Side-chain changes in a nanobody against a bacterial ABM domain-containing protein

The target, an ABM domain-containing protein: MNELAAVIPFRAKAGSGEEVARLIASALPHVEDEAGTTTWLVLRSEADPDLIFLVDLFANPESRNAHMSGQAAKLILANVPPLLAESPSIHPATIVARKPASGRGDR

The starting binder, a nanobody: QLQLVESGGGLVQAGGSLRLSCTASGSVLVIGWFRQGPGKEREFVAYIFLNDGSTYYADSVKGRFTISRDNAKNTLYLQMNSLKSEDTAVYYCAASKPEQIFHIVWGKGTRVTVSS

Co-folded model of the target and the binder:
Amino acid sequence: MNELAAVIPFRAKAGSGEEVARLIASALPHVEDEAGTTTWLVLRSEADPDLIFLVDLFANPESRNAHMSGQAAKLILANVPPLLAESPSIHPATIVARKPASGRGDR
Amino acid sequence: QLQLVESGGGLVQAGGSLRLSCTASGSVLVIGWFRQGPGKEREFVAYIFLNDGSTYYADSVKGRFTISRDNAKNTLYLQMNSLKSEDTAVYYCAASKPEQIFHIVWGKGTRVTVSS
């Protein structure tokens, strides 16, 4: 089984980074219902607090496609765009290397 | 290149109705409406996902506004009933393509004014 990824940088309007990050993170309960979304990270750049990264891992291509039309994506589309300085681009990606998490006890 | 053209805005009395239209010139996955009232930030109104027909509404418009599409899938309607002065805004059609769902393309907007 080949896991896949997506990386999405969100450029918030000046001073809106904390709110954008909070709004994206509010989708977490919906992501928890997505068995095929295996990792979902909302990251705030330390160097630029108005730059937020969403880094997602998926079990397969079908799971990535389902996520992009799921409830988490719908919530983000409804709430986040007015706070952005520019439209984000989705960067689909393959995984070249990964150190497995300690999720056997640390999840 | 995705382009969006709105129409149907105008002046209407409180309690009245108005229907907005949006025509898209390309493939879309999600299409809907945002609005910007005087002195306010642009806010979400409604959208429809064209792959499964699901709809989503802002709480402030639930039960009063209905989003729908025609058989061609590239024309979207917003039926606005029981209009209130708070609904006065420029209404923007907004859409995204299947491959870049978070990249929103905006229309130019159509003005709705609700008079008391």

The site combined a helical stretch of the target, from Met68 to Leu83, with strand residues Ile8 and Phe10 and a loop from Ser87 to Ile90. Binder Phe102 lay in a hydrophobic pocket lined by target Phe10, Ala73, Ile76, Leu77, Pro88 and Ile90, while binder Gln100 and Ile104 hydrogen-bonded to the loop.

Numbering is sequential along each chain, not by an antibody scheme, and residues belong to the binder unless assigned to the target. All structures and effects came from computation rather than experiment.

1. When Val30 to Ala and Phe102 to Tyr were introduced, predicted binding improved, and this became the running best. Tyr102 kept an aromatic ring in the pocket, although both positions drew back from target Leu77. Tyr56 exchanged packing on target Ala78 for a hydrogen bond to target Gln71. Neither change could be credited separately.

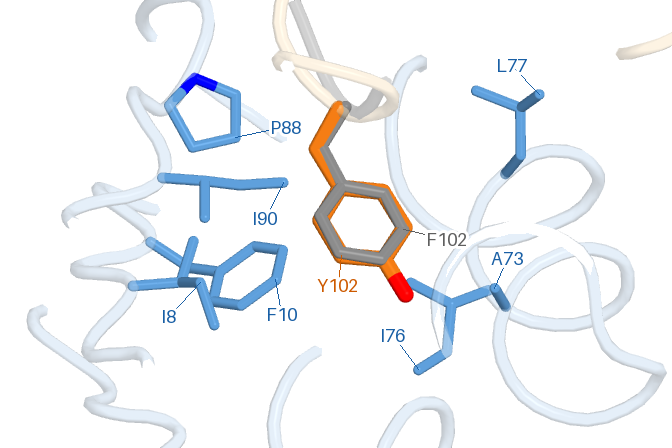
Phe102 to Tyr, with the old side chain gray, the new one orange, and target residues including Phe10, Ile76 and Ile90 blue. These views use one predicted model apiece and draw its polar contacts as dashes; the text goes by what most predictions agree on, which may be fewer bonds.

2. With Asp52 to Tyr and Tyr56 to Phe, predicted affinity was far lower than that of the running best. No reliable pose emerged. Asp52 had formed a salt bridge with target Lys74, and Tyr56 a hydrogen bond with target Gln71, so removing the charge and the hydroxyl probably cost polar anchoring on the helix.

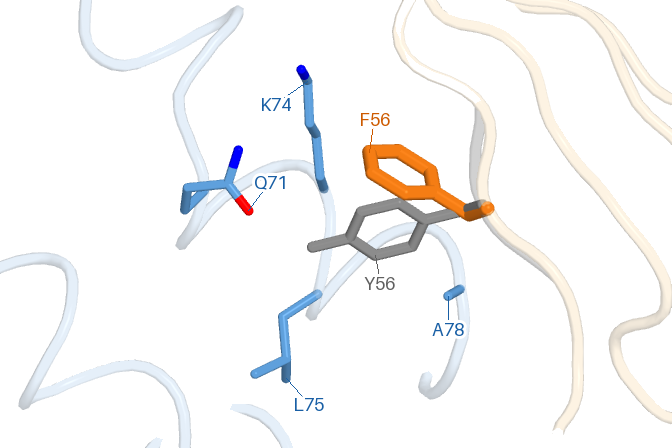
Tyr56 to Phe, overlaid on the earlier pose beside target Gln71 and Lys74.

3. Against the target, the Leu29 to Phe form was predicted to perform far better than the running best, and replaced it. Leucine had only grazed target Met68, whereas phenylalanine rested on target Ser69. The larger, flat ring seemingly reached surface that leucine could not, outweighing a lost salt bridge between Glu41 and target Lys13.

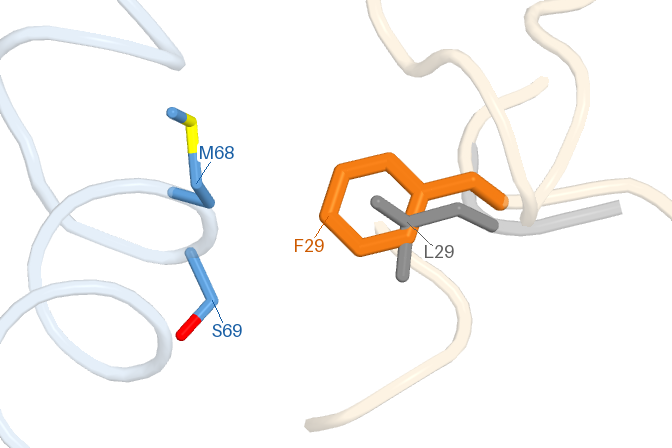
Leu29 to Phe beside target Met68 and Ser69.

4. Introducing Phe29 to Met, Ala30 to Tyr, Tyr47 to Ile and Tyr102 to Val greatly weakened predicted binding and left the pose uncertain. Rings had been removed from target Ser69, from target Leu77 and Ala78, and from the pocket. Any of these losses, or the added bulk at position 30, could have been responsible.

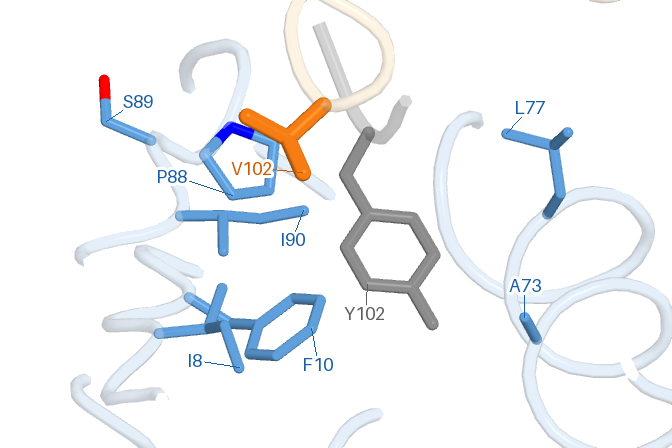
Tyr102 to Val, overlaid on the earlier pose near target Phe10, Leu77 and Ile90.

5. The variant with Ser54 to Arg, Gln100 to Leu, Tyr102 to Ile and Ile104 to Thr had much lower computed affinity. It could not be placed with confidence. Plausibly, arginine was repelled by Ser54's former partner, target Lys74. Leucine also lacked glutamine's amide for bonding to the backbone of target Ile90, and the pocket lost its ring.

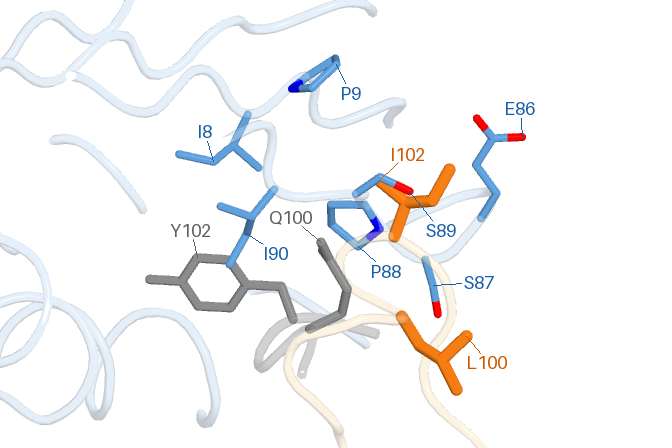
Tyr102 to Ile and Gln100 to Leu, overlaid on the earlier pose along target Ser87 to Ile90.

6. The form carrying Ala30 to Leu, Asn51 to Asp, Lys97 to Ile and Gln100 to Glu performed far worse in the model. Leu30 reached target Leu77, and Asp51 gained a salt bridge to target Lys74, but Glu100 only brushed the target loop. Unlike glutamine, glutamate has no side-chain hydrogen-bond donor, and the lost bond to target Ile90 may have outweighed those gains.

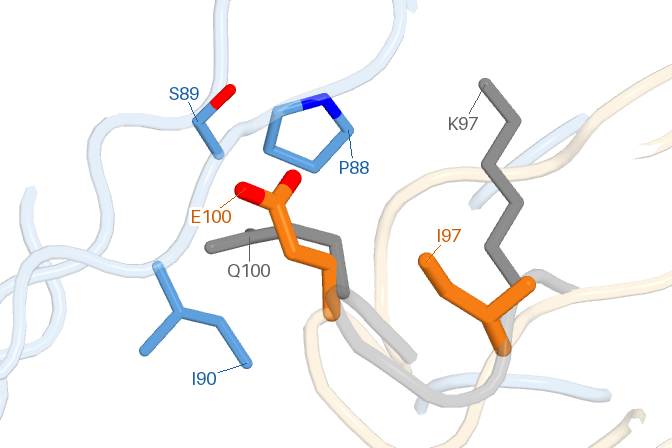
Gln100 to Glu and Lys97 to Ile, with target Pro88, Ser89 and Ile90.

7. When Glu99 to Gly and Ile101 to Val were introduced, predicted binding weakened. Position 99 made no stable contact in either form, and valine still lay against target Met68. Phe34 shifted from target Ala78 to Pro81, but the contacts offered no clear explanation.

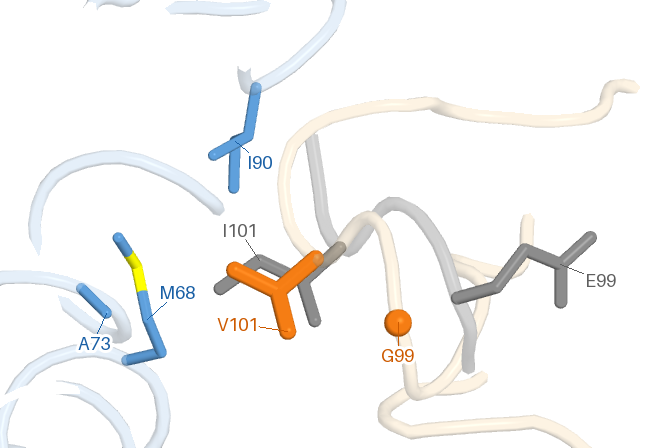
Ile101 to Val and Glu99 to Gly, with target Met68, Ala73 and Ile90.

8. With Tyr47 to Arg, Tyr56 to Ser, Ser96 to Asp and Ile101 to Val, expected affinity was far lower, and no dependable pose was found. The tyrosines had covered target Lys74, Leu77 and Ala78. Removing their rings while placing charges near the hydrophobic Leu77 probably suited this target helix poorly.

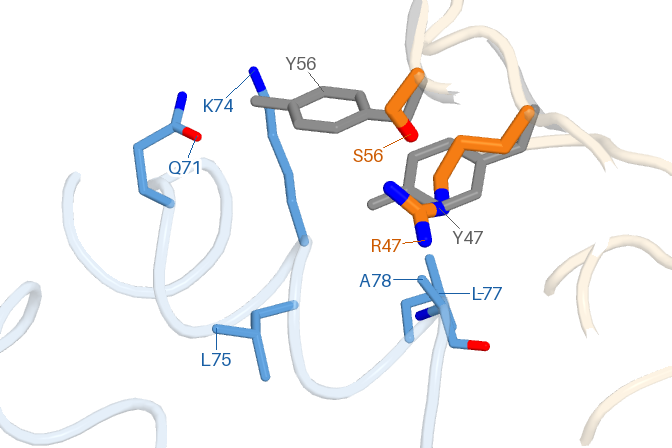
Tyr47 to Arg and Tyr56 to Ser, overlaid on the earlier pose beside target Gln71, Lys74 and Leu77.

9. The Tyr102 to Gln form was predicted to perform far worse than the running best. This change alone left the binder without a convincing pose. A flexible, polar amide was presumably a poor substitute for a broad ring among the pocket's nonpolar side chains.

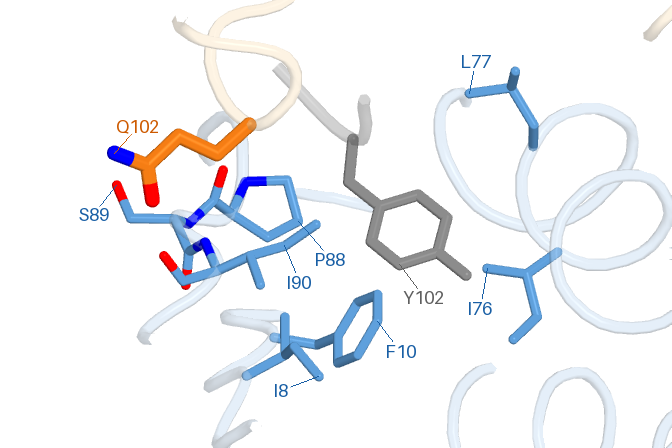
Tyr102 to Gln, overlaid on the earlier pose near target Phe10, Ile76 and Pro88.

10. Introducing Phe49 to Trp, Glu99 to Gly, Ile101 to Val and Ile104 to Leu improved predicted binding, and all were carried forward. The larger tryptophan ring kept target Lys74 and Leu77 and added Ser69 and Ala73. Leu104 gained target Leu77, and His103 bonded to the backbone of target Pro88. Since the changes at 99 and 101 had been unfavorable in round 7, the gain probably came from Trp49, Leu104 or both.

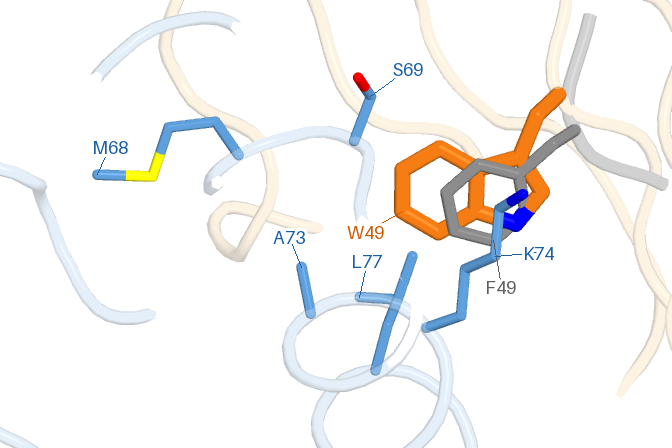
Phe49 to Trp beside target Ser69, Ala73, Lys74 and Leu77.

11. The Pro98 to Tyr variant's computed affinity was lower than that of the running best. Proline had made no lasting contact, tyrosine merely skimmed target Asn65, and Trp49 lost target Ala73. Proline's rigidity may have helped to shape the binder's loop.

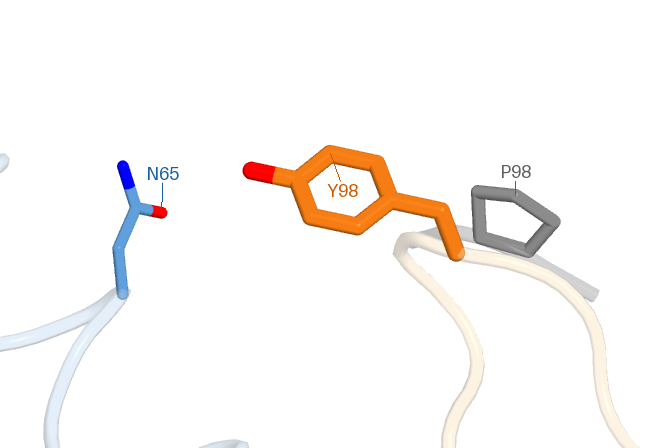
Pro98 to Tyr near target Asn65.

12. The form with Trp49 to Phe, Val101 to Ile, Tyr102 to Phe and Leu104 to Ile fared far worse in prediction. These returns to starting residues cost position 49 its packing on target Ser69 and Ala73, and removed the hydrogen bonds to target Ser87 and Pro88. The hold on both helix and loop apparently loosened.

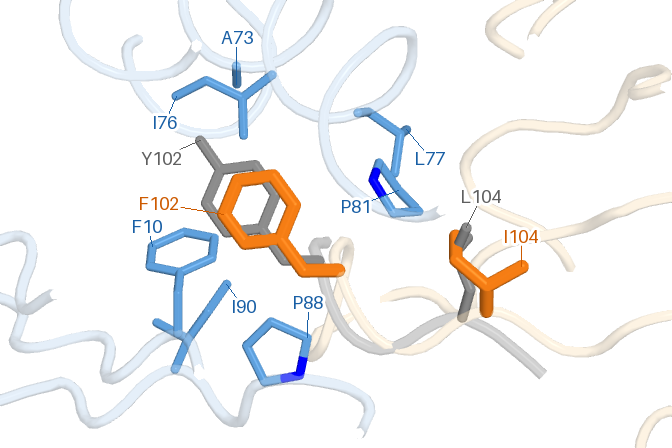
Tyr102 to Phe and Leu104 to Ile, with target Phe10, Leu77 and Pro81.

13. When Ser54 to Met was introduced, predicted binding weakened sharply. A hydrogen bond to target Lys74 gave way to simple packing. A long, nonpolar side chain seemingly fitted less well beside this charged residue than a small, polar one.

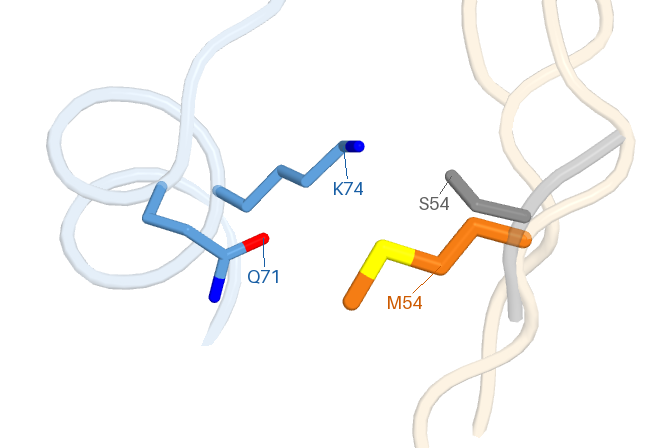
Ser54 to Met beside target Gln71 and Lys74.

14. With Val28 to Thr, Pro98 to Phe, Gly99 to Glu and Tyr102 to Phe, modelled affinity was lower. Phe98 gained packing on target Asn65 and Phe102 on target Leu77, while position 99 lost only a faint touch on target Ile90. The contacts did not account for the decline, although Pro98 had again been replaced.

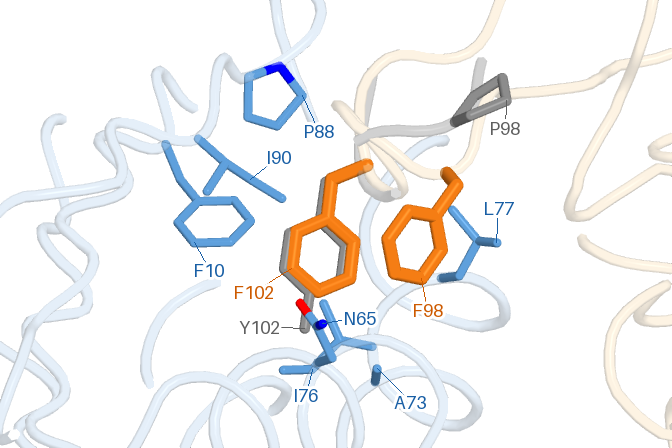
Tyr102 to Phe and Pro98 to Phe, with target Phe10, Asn65 and Leu77.

15. The form bearing Phe29 to Gly, Trp49 to Phe, Tyr102 to Phe and Leu104 to Phe was predicted to perform far worse. Phe104 left target Leu77 and spread over Leu84, Ser87 and Pro88, and His103 bonded to target Ser89. However, positions 29 and 49 both lost target Ser69, suggesting that extra loop contact could not replace coverage of the helix.

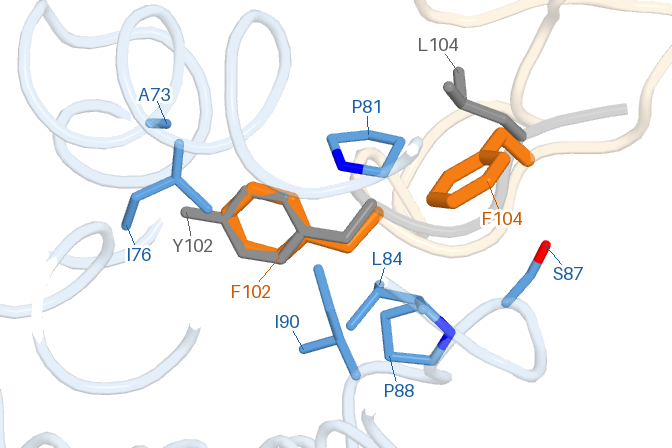
Tyr102 to Phe and Leu104 to Phe, with target Pro81, Leu84 and Pro88.

16. Introducing Ala30 to Val improved predicted binding and gave a new running best. The restored valine packed against target Leu77, which alanine had scarcely reached, probably filling a small gap. Tyr102 also regained that leucine, and His103 bonded to target Ser89. Ser54 lost its bond to target Lys74, hinting that methionine's penalty in round 13 involved more than that bond.

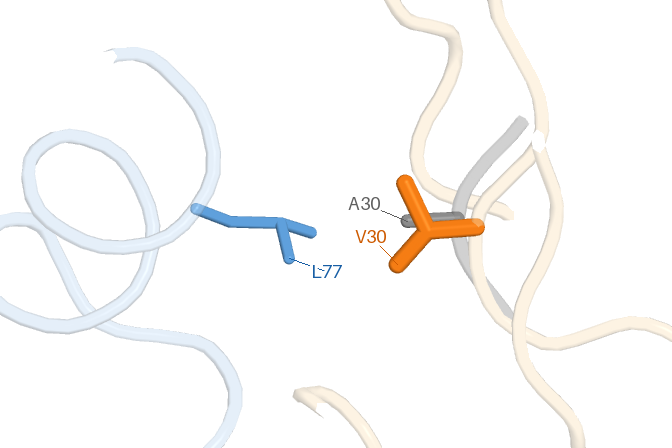
Ala30 to Val beside target Leu77.

17. The variant with Phe29 to Arg and Trp49 to Pro had far lower expected affinity and no trustworthy pose. Both rings that had met target Ser69 were gone, and proline may also have distorted the binder's backbone.

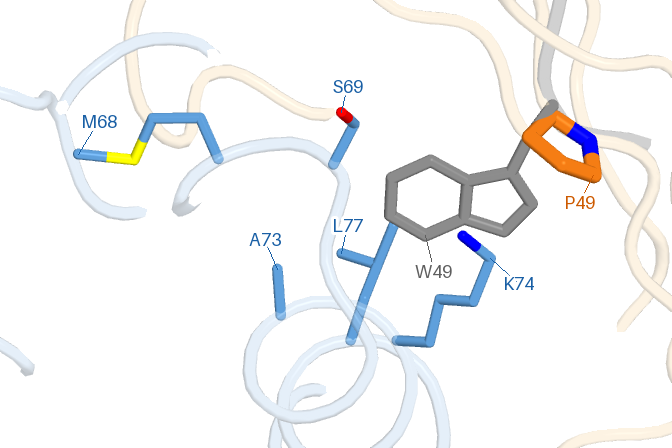
Trp49 to Pro, overlaid on the earlier pose beside target Ser69, Lys74 and Leu77.

18. The form with Asn51 to Asp and Tyr102 to Thr performed far worse in the model, and its placement was unresolved. Asn51 had hardly touched target Ser69, and Asp51 had still allowed a pose in round 6. The likelier cause was threonine, too short to fill the pocket.

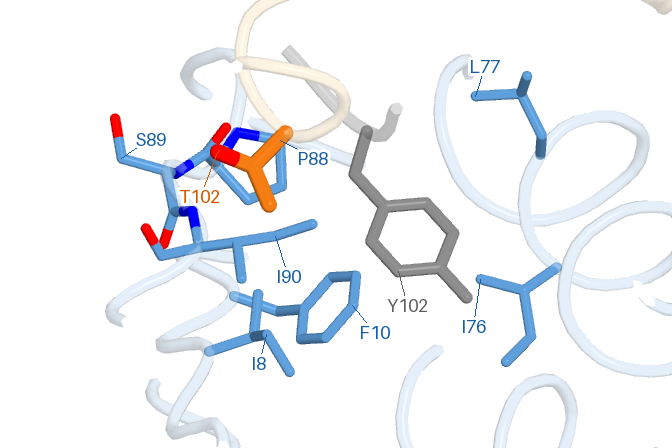
Tyr102 to Thr, overlaid on the earlier pose near target Phe10, Ile76 and Ile90.

19. When Lys97 to Thr and Val101 to Pro were introduced, predicted binding weakened greatly. Position 97 still made no stable contact. Pro101 kept target Met68 and added Ile90, but Tyr102 lost target Phe10 and Ile76, and Val30 lost target Leu77. Proline's constrained backbone may have pulled the neighboring ring partly out of the pocket.

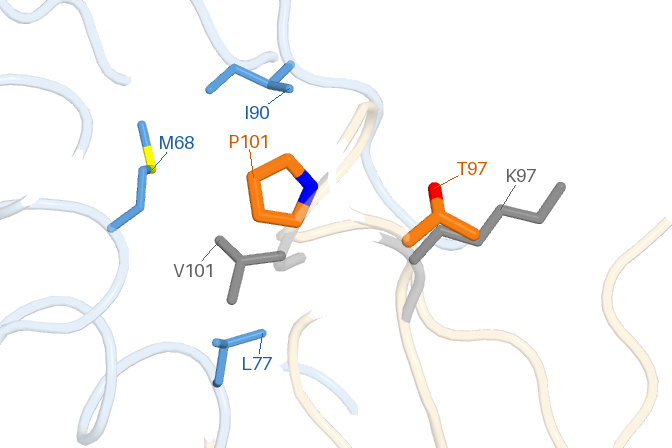
Val101 to Pro and Lys97 to Thr, with target Met68, Leu77 and Ile90.

The best design overall came from round 16 and was predicted to bind far better than the start, with a confidently modelled interface. It carried Leu29 to Phe, Phe49 to Trp, Glu99 to Gly, Ile101 to Val, Phe102 to Tyr and Ile104 to Leu.

Its sequence: QLQLVESGGGLVQAGGSLRLSCTASGSVFVIGWFRQGPGKEREFVAYIWLNDGSTYYADSVKGRFTISRDNAKNTLYLQMNSLKSEDTAVYYCAASKPGQVYHLVWGKGTRVTVSS

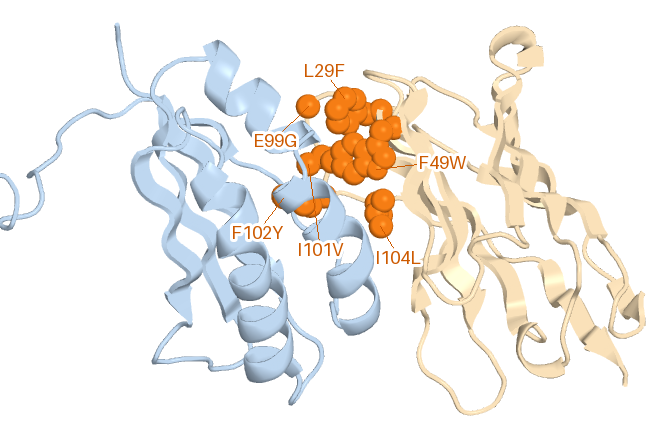
The final complex, with the target pale blue, the binder pale orange and side chains that differ from the start as orange spheres.

The predictions favored an aromatic ring at binder position 102, with tyrosine in every improved design, filling the pocket around target Phe10, Ile76 and Ile90. Along the target's helical stretch they favored broad rings at 29 and 49, with Tyr47 and Tyr56 retained, and aliphatic Val30 and Leu104 against target Leu77. The target loop was held by hydrogen bonds from Gln100, His103 and the backbone of Leu104, while a small, polar Ser54 suited the neighborhood of target Lys74.

The predictions disfavored nonaromatic residues at 102, methionine at 54 and aromatic replacements for Pro98. On the less certain evidence of combined changes, they also disfavored proline at 49 or 101 and the loss of Asp52 or Gln100.